The target is the phosphopantetheine attachment site from Noviherbaspirillum humi.

Target sequence: MTTTADLDPGLLAQVGTLLVHVLGLQKDECALRAETPLLHHLPQLDSMGVMQLLTALEEQFGIAVDDSDISSATFETLGSLTAYVAAARQA

Starting binder sequence: RRRRRRKRRRIELKVNLFVRIFELFFESKKDKEAKEKMVDSIETDLERFKDFIKELLEEDDDDDDDDITDEEIEEMMEELREVLKEILA

Here is the predicted structure of the unmutated complex.
């Protein structure tokens, strides 16, 4: 039962830093916020970019990403992705 | 120590995940031109996914006697290609 309102700001920053690193984005970590749109707003975040990102998240946070948990909402914003990570860590 | 079933299971989970992600990207694009561009990139995406799988397999073990051969990888990639084409149909 993890929602966007339960986001740990430290986790958000860690997920954002990983996103920037995996996708080779500009290293501007101060610009990444929960409302930062991801899907369809980052050209680097294509299907394979998402695969690489999810695998990096699994390794960094010790989670197992289940394809049945993945939806368009998961990648809507940085906050949505962070909420998914937080929820997966509880499982 | 042989972990052939775990390697196959790990690969199958990654294939399922890739298919799911591909579906999400395709379903989210309502523009025919955007969908056509996604179709045009499918072979590039498949090559990138194949490289990704090979990298995962290299991390596990130096022993090439495992049950995942280059031929098996190519067969899996061909099956994946057909699944993706069905999504795009």
């Amino acid at each position: 039962m993890t929602t966007t309102a339960d986001l740990d700001p430290g986790l958000l920053a860690q997920v954002g830093t990983l996103l920037v690193h995996v996708l080779g984005l500009q290293k501007d970590e101060c610009a990444l916020r929960a409302e930062t749109p991801l899907l369809h707003h980052l050209p680097q975040l294509d299907s394979m970019g998402v695969m690489q990102l999810l695998t990096a998240l699994e390794e960094q946070f010790g989670i197992a990403v289940d394809d049945s948990d993945i939806s368009s909402a998961t990648f809507e914003t940085l906050g949505s992705l962070t909420a998914y990570v937080a929820a997966a860590r509880q499982a | 120590r042989r972990r052939r079933r775990r390697k196959r299971r790990r690969i199958e989970l990654k294939v399922n995940l890739f298919v799911r992600i591909f579906e999400l990207f395709f379903e989210s694009k309502k523009d025919k031109e955007a969908k056509e561009k996604m179709v045009d990139s499918i072979e590039t995406d498949l090559e990138r996914f194949k490289d990704f799988i090979k990298e995962l397999l290299e991390e596990d073990d130096d022993d090439d006697d495992d049950d995942i051969t280059d031929e098996e990888i190519e067969e899996m990639m061909e099956e994946l290609r057909e699944v993706l084409k069905e999504i795009l149909a």

All structures and effects on binding described here are computed predictions, and none has been tested by experiment.

Q: Does F22N+F52W favour or disfavour binding to the target, compared with the starting design?

A: It is predicted to favour binding, and this design becomes the incumbent. On the binder's first helix, F22 only grazes target S47, whereas N22 hydrogen-bonds to it, although binder F25 loses its contact with that serine. On the second helix, W52 keeps the phenylalanine's packing against target M48, M51 and T55 and extends to Q52. An amide suits a serine hydroxyl, and a broader ring can cover more of the target's helix, so either change may contribute.

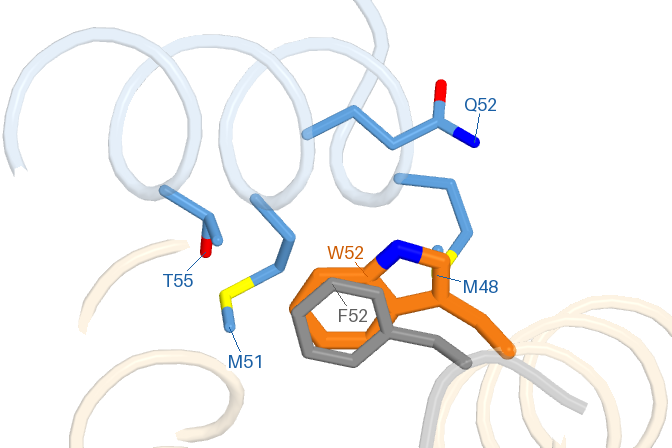
F52W is shown with target M48, M51, Q52 and T55, with the old side chain gray, the new one orange and the target's residues blue. Throughout, dashed lines are the polar contacts of just the one model drawn; the text follows the consensus of the predictions, so the two can differ.

Q: Does K14Y+K29Q+W52R weaken or strengthen the binder's grip?

A: It weakens the modelled grip, so the incumbent stays. Y14, on the first helix, still packs against target M51 and hydrogen-bonds to T55, but cannot make the lysine's salt bridge with E58. R52 merely brushes target M48 and T55, where the tryptophan lay broadly. In a binder loop, Q29 gains a hydrogen bond and packing with target H40, but the losses apparently outweigh this.

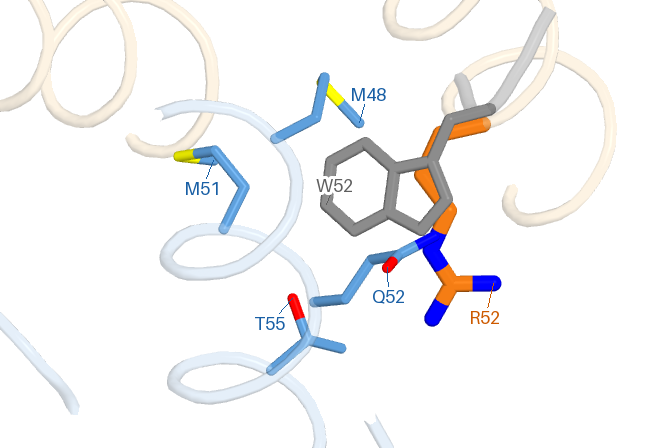
W52R is shown with target M48, M51, Q52 and T55.

Q: True or false: R48K+W52L would cost the binder some of its binding.

A: True; binding is predicted to drop, and neither change is kept. On the binder's second helix, K48 still rests against target M48 but loses the salt bridge with D46. Charge alone may not suffice without arginine's reach and forked tip. L52 holds target M48 and T55 while giving up M51 and Q52.

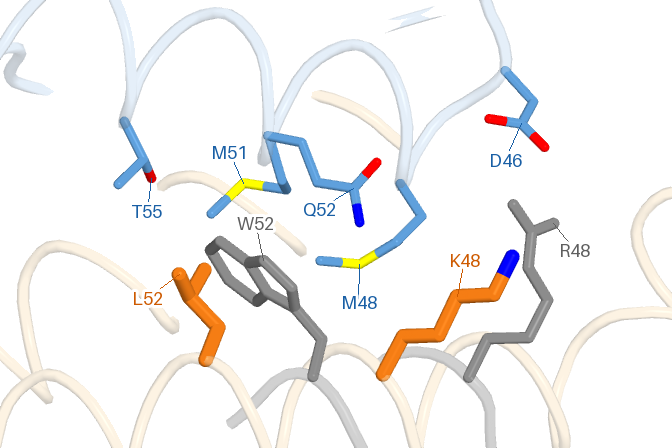
R48K and W52L are shown with target D46, M48, M51, Q52 and T55.

Q: Is binding favoured or disfavoured by L17K+F18D+F49I?

A: It is strongly disfavoured in the prediction, and the incumbent stands. L17, on the binder's first helix, lies against target M51, L54, V65 and D67. K17 gains a salt bridge with D67 and a hydrogen bond to the V65 backbone, but leaves L54. D18 keeps only target M51 of the phenylalanine's partners, I49 comes away from target M48, and binder K14 loses its hold on M51, T55 and E58. The new polar bonds probably cannot repay the cost of putting charges on a largely hydrophobic surface.

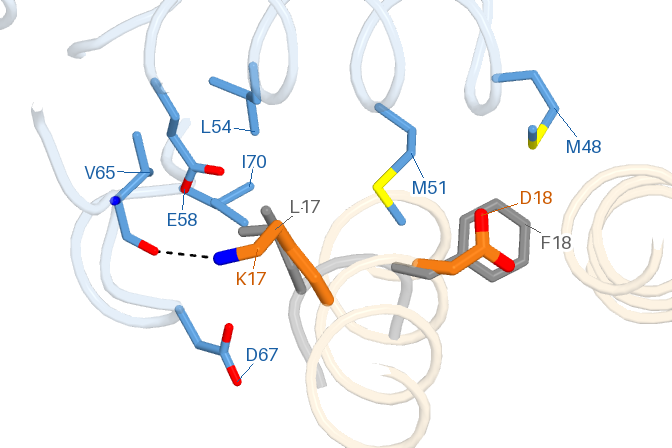
L17K and F18D are shown with target M48, M51, L54, E58, V65, D67 and I70.

Q: Would L17V+S28P+F49Y loosen or tighten the grip?

A: It is expected to loosen it greatly, and the changes are dropped. No reliable bound arrangement emerges, so there are no new contacts to explain the result. In the incumbent, L17 covers the hydrophobic patch, S28 hydrogen-bonds to target H40, and F49 leans on target M48. Valine is shorter than leucine and proline tends to disrupt helices, but these are only possible causes.

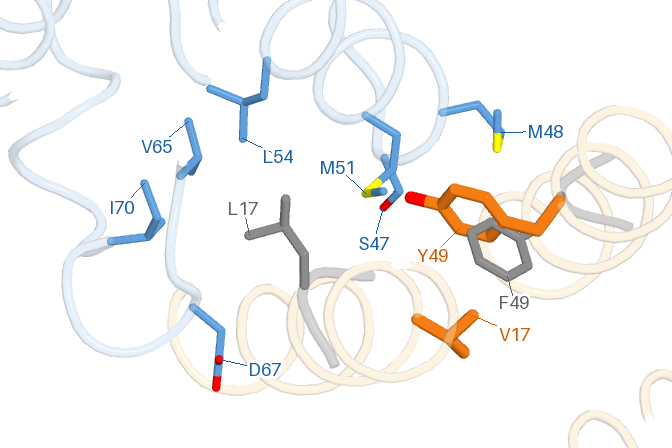
L17V and F49Y are shown, with the variant laid onto the incumbent's pose, beside target S47, M48, M51, L54, V65, D67 and I70.

Q: True or false: F18L+L24F would take away some binding.

A: True; the predicted loss is large, and the incumbent remains. The binder shifts on the target. F18 lay against target S47, M48 and M51, but L18 ends up by L39, S71 and S72. F24 finds no lasting partner, whereas L24 sat against target I70 and S71. Binder R20 loses its hydrogen bond to the target's I70 backbone, S28 its bond to H40, and R48 its salt bridge with D46. Side-chain shape on the first helix seems to help set the whole pose.

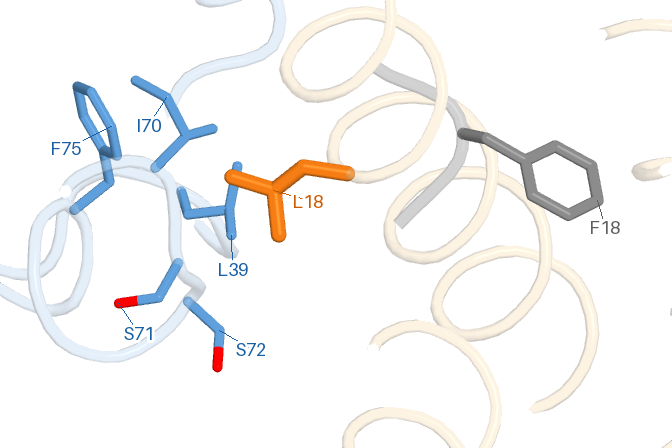
F18L is shown, with the old binder laid onto the new pose, beside target L39, I70, S71, S72 and F75.

Q: Does I21V+K29Q+F49L work for or against binding?

A: It works for binding in the model, and this design is the new incumbent, with N22 and W52 carried along. V21, on the first helix, keeps target S47 and V50 but releases M51, while L49 preserves the contact with target M48. The visible gains are at target H40. Q29 hydrogen-bonds to it and packs against it, where the lysine hardly reached, and binder F25 adds packing and a backbone hydrogen bond. A better fit around this histidine is a plausible explanation, though no single change can be credited.

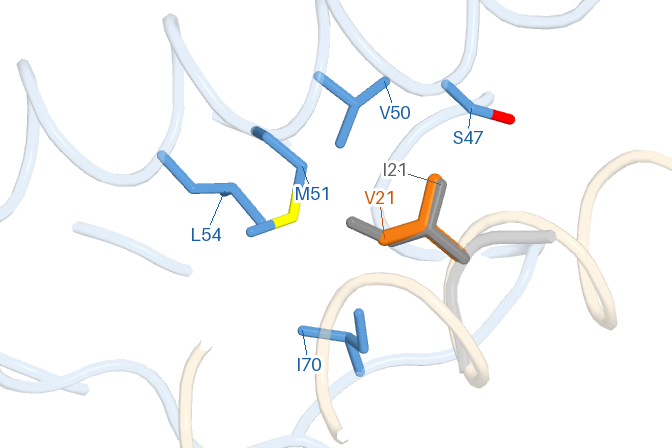
I21V is shown with target S47, V50, M51, L54 and I70.

Q: Is the grip weaker or stronger with L17V+S28P+Q29D?

A: It is predicted to be much weaker, so the incumbent holds. V17 retains target M51, D67 and I70 but falls short of L54 and V65. Neither P28 nor D29 keeps a stable contact, and binder F25 also lets go of target H40. Proline has no hydroxyl to replace the serine's, and aspartate is shorter than glutamine, which may explain why the bonds around that histidine disappear.

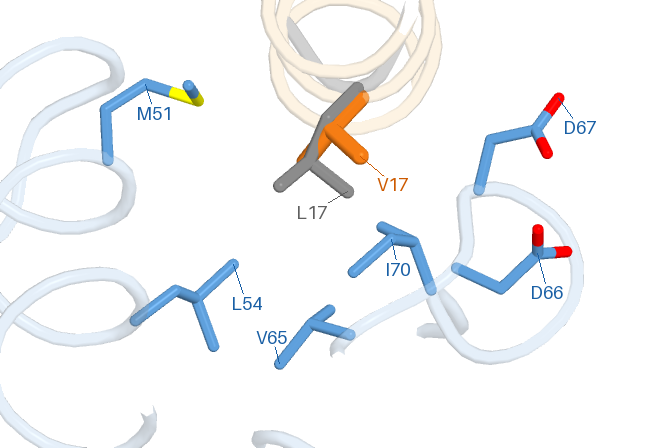
L17V is shown with target M51, L54, V65, D66, D67 and I70.

Q: True or false: the binder would give up some binding with L17V+S28H.

A: True; computed binding falls, and the design is set aside. V17 again misses target L54 and V65. H28 packs against target L39, H40 and S72 but lacks the serine's hydrogen bond to H40. The setback is smaller than with L17V+S28P+Q29D, suggesting that the proline, the aspartate or both added harm there.

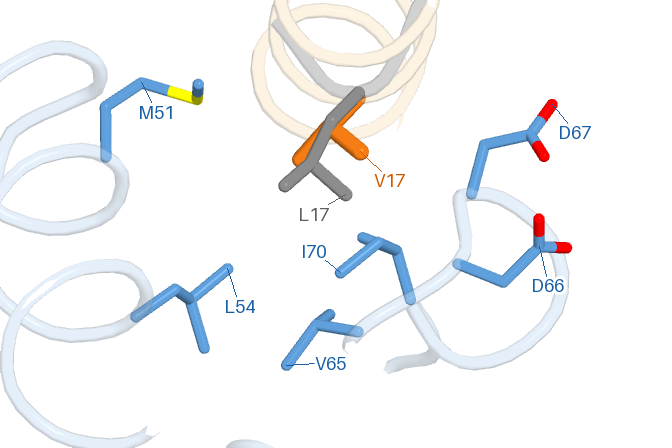
L17V is shown with target M51, L54, V65, D66, D67 and I70.

Q: Does S28H+E59R+E74D favour or disfavour binding?

A: It is predicted to disfavour binding, and the incumbent is unchanged. Binder E59, on the second helix, sits near the target's own E59, and R59 turns that repulsion into a salt bridge. Position 74, on the binder's third helix, has no lasting target contact before or after. H28 leaves target H40 to bond with S72. The lost H40 bond may matter more than the new charge pair, since exposed salt bridges often contribute little.

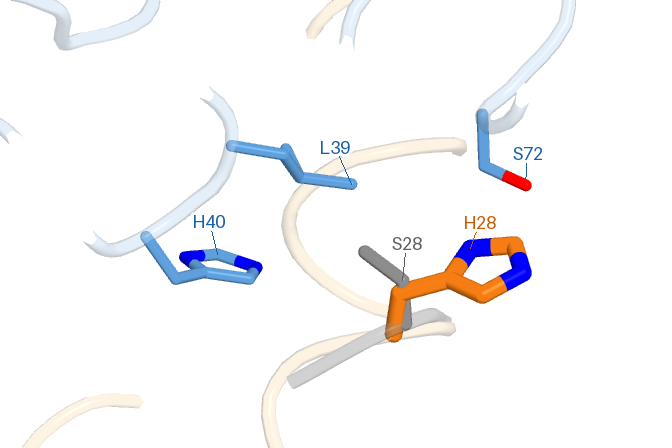
S28H is shown with target L39, H40 and S72.

Q: Does L13V+L17D+R48Y weaken or strengthen the hold on the target?

A: It weakens the modelled hold sharply, and nothing is carried forward. Binder position 13 only skims the target with either side chain. D17 hydrogen-bonds to the target's D67 backbone, but abandons L54 and V65 and brings a negative charge close to E58 and D67. Y48 packs against target M48 and Q52 without the salt bridge to D46, and binder N22 loses its bond to target S47. Repulsion probably compounds the lost interactions.

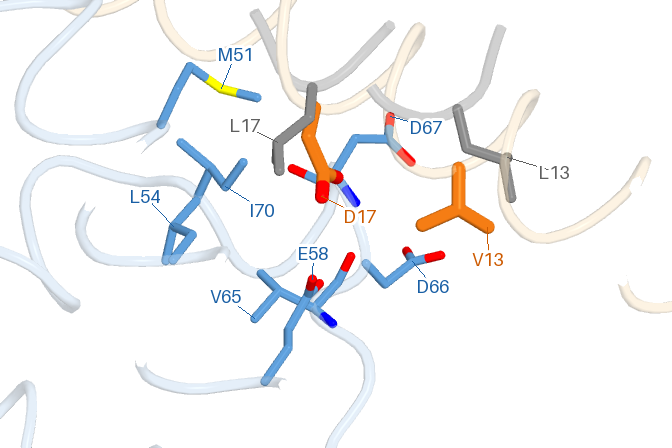
L17D and L13V are shown with target M51, L54, E58, V65, D66, D67 and I70.

Q: True or false: L13R+S28H would cost some binding.

A: True; a loss is predicted, and the incumbent stays. R13 only brushes target A64, V65 and D66, forming no salt bridge. H28 again trades the hydrogen bond to target H40 for packing against L39, H40 and S72. That bond is missing in each setback involving S28H, which points to a preference for the small serine.

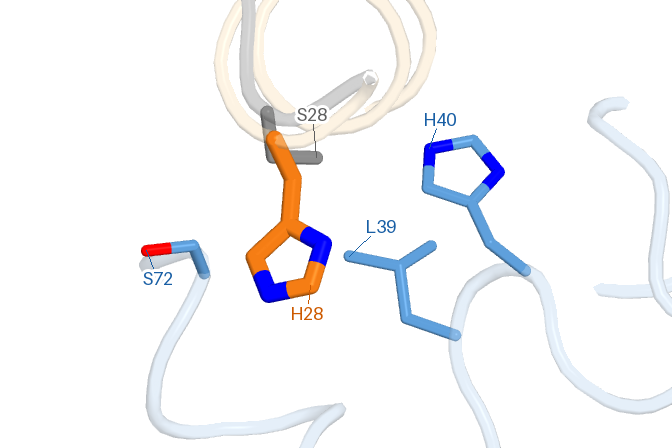
S28H is shown with target L39, H40 and S72.

Q: Is K14F+R48E+W52E favourable or unfavourable for binding?

A: It is computed to be highly unfavourable, and the changes are discarded. F14 keeps target M51, but its ring can neither hydrogen-bond to T55 nor pair with E58. E48 forfeits the salt bridge with target D46, and E52 scarcely reaches target M48 and Q52. Acidic side chains are likely a poor match for methionines flanked by the target's own negative charges.

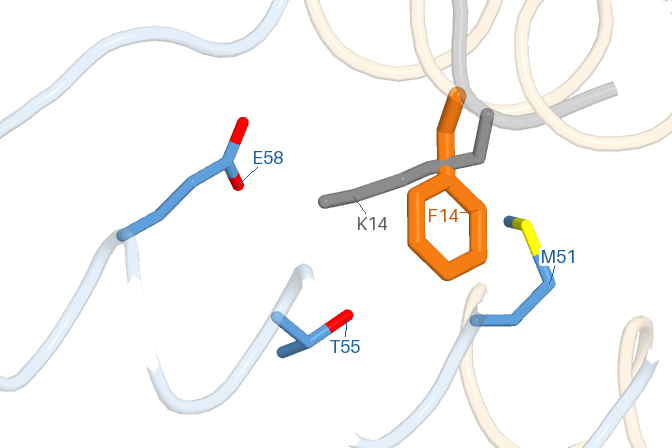
K14F is shown with target M51, T55 and E58.

Q: Would the grip slacken or tighten with L17Q+R48Y?

A: It is expected to slacken greatly, leaving the incumbent in place. Q17 hydrogen-bonds to target E58 and the V65 backbone but loses the leucine's packing against L54, V65 and D67. Y48 again lacks the salt bridge with target D46, and binder F18 and N22 come off target S47. Even an uncharged polar group seems a poor substitute for L17, although the tyrosine may share the blame.

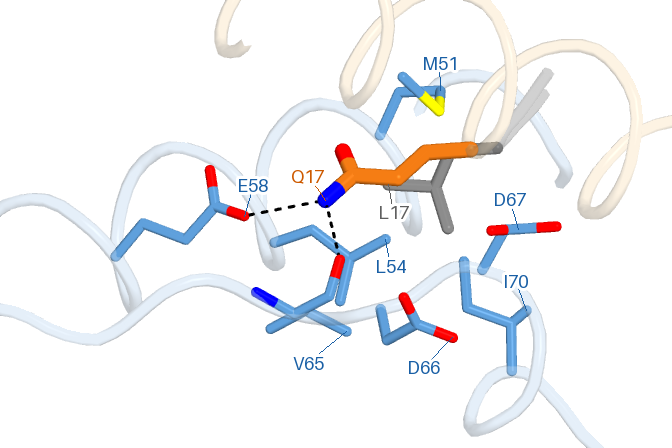
L17Q is shown with target M51, L54, E58, V65, D66, D67 and I70.

Q: True or false: W52L+L56W would reduce binding.

A: True; predicted binding declines, and the incumbent is retained. L52 only grazes target M48. Farther along the second helix, W56 reaches target T55, where L56 had no lasting contact. Binder K14 also loses target M51, and R48 its salt bridge with D46. A tryptophan one turn away apparently cannot replace the one lying across the methionines.

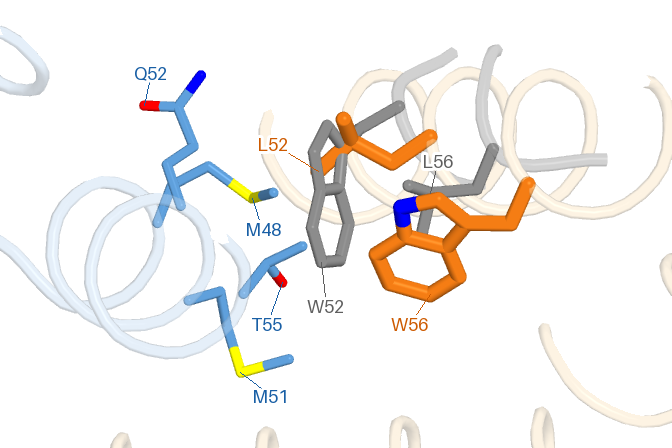
W52L and L56W are shown with target M48, M51, Q52 and T55.

Q: Does F18W+R48Y favour or disfavour binding?

A: It strongly disfavours binding in the prediction, and neither change is kept. W18 holds target M51 but loses S47, while Y48 hardly meets target M48 and has no salt bridge with D46. Binder W52 also slips off target Q52 and T55. The larger ring at 18 may unsettle its neighbours, though its effect cannot be separated from the loss of the arginine.

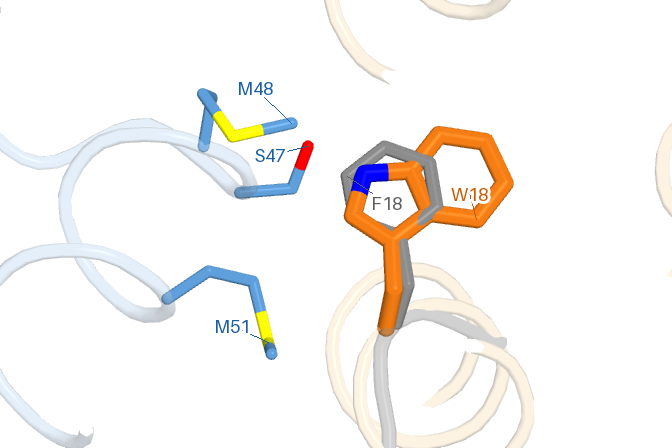
F18W is shown with target S47, M48 and M51.

The best design overall is the incumbent carrying I21V+F22N+K29Q+F49L+F52W. It is predicted to bind far better than the starting design, with a confidently modelled interface.

Final binder sequence: RRRRRRKRRRIELKVNLFVRVNELFFESQKDKEAKEKMVDSIETDLERLKDWIKELLEEDDDDDDDDITDEEIEEMMEELREVLKEILA

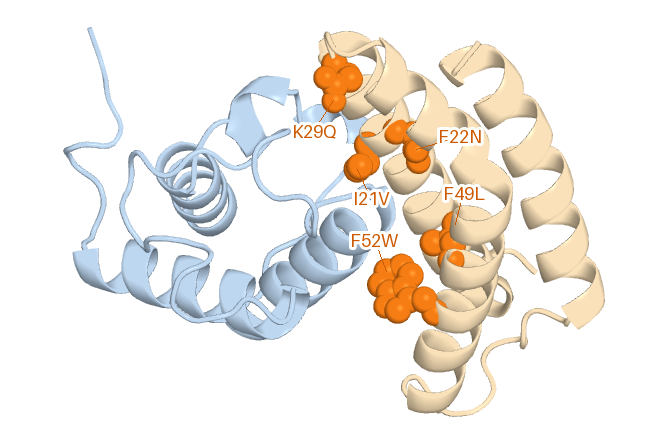
The whole final complex is shown with the target pale blue, the binder pale orange and the side chains that differ from the start as orange spheres.

Because the changes came in groups, the preferences at individual positions are inferences. The predictions favour a hydrophobic core led by binder L17, which spans target M51, L54, V65 and I70, and F18, which rests on target S47 and M51. Binder V21, L24 and F25 continue this surface along the first helix. On the second helix, they favour the broad ring of W52 across target M48, M51, Q52 and T55, with leucine sufficient at 49.

Around that core, the predictions favour well-placed polar partners: binder K14 for target T55 and E58, R48 for target D46, R20 for the target's I70 backbone, and N22 for target S47. Target H40 is best served by the small S28 and the neutral amide of Q29, together with the backbone of binder F25.

They argue against shorter, polar or charged residues at binder position 17, against replacing F18, R48 or W52 with the alternatives tried, against aromatic rings at 14, and against proline or histidine at 28. New bonds elsewhere did not make up for losing these interactions in the models.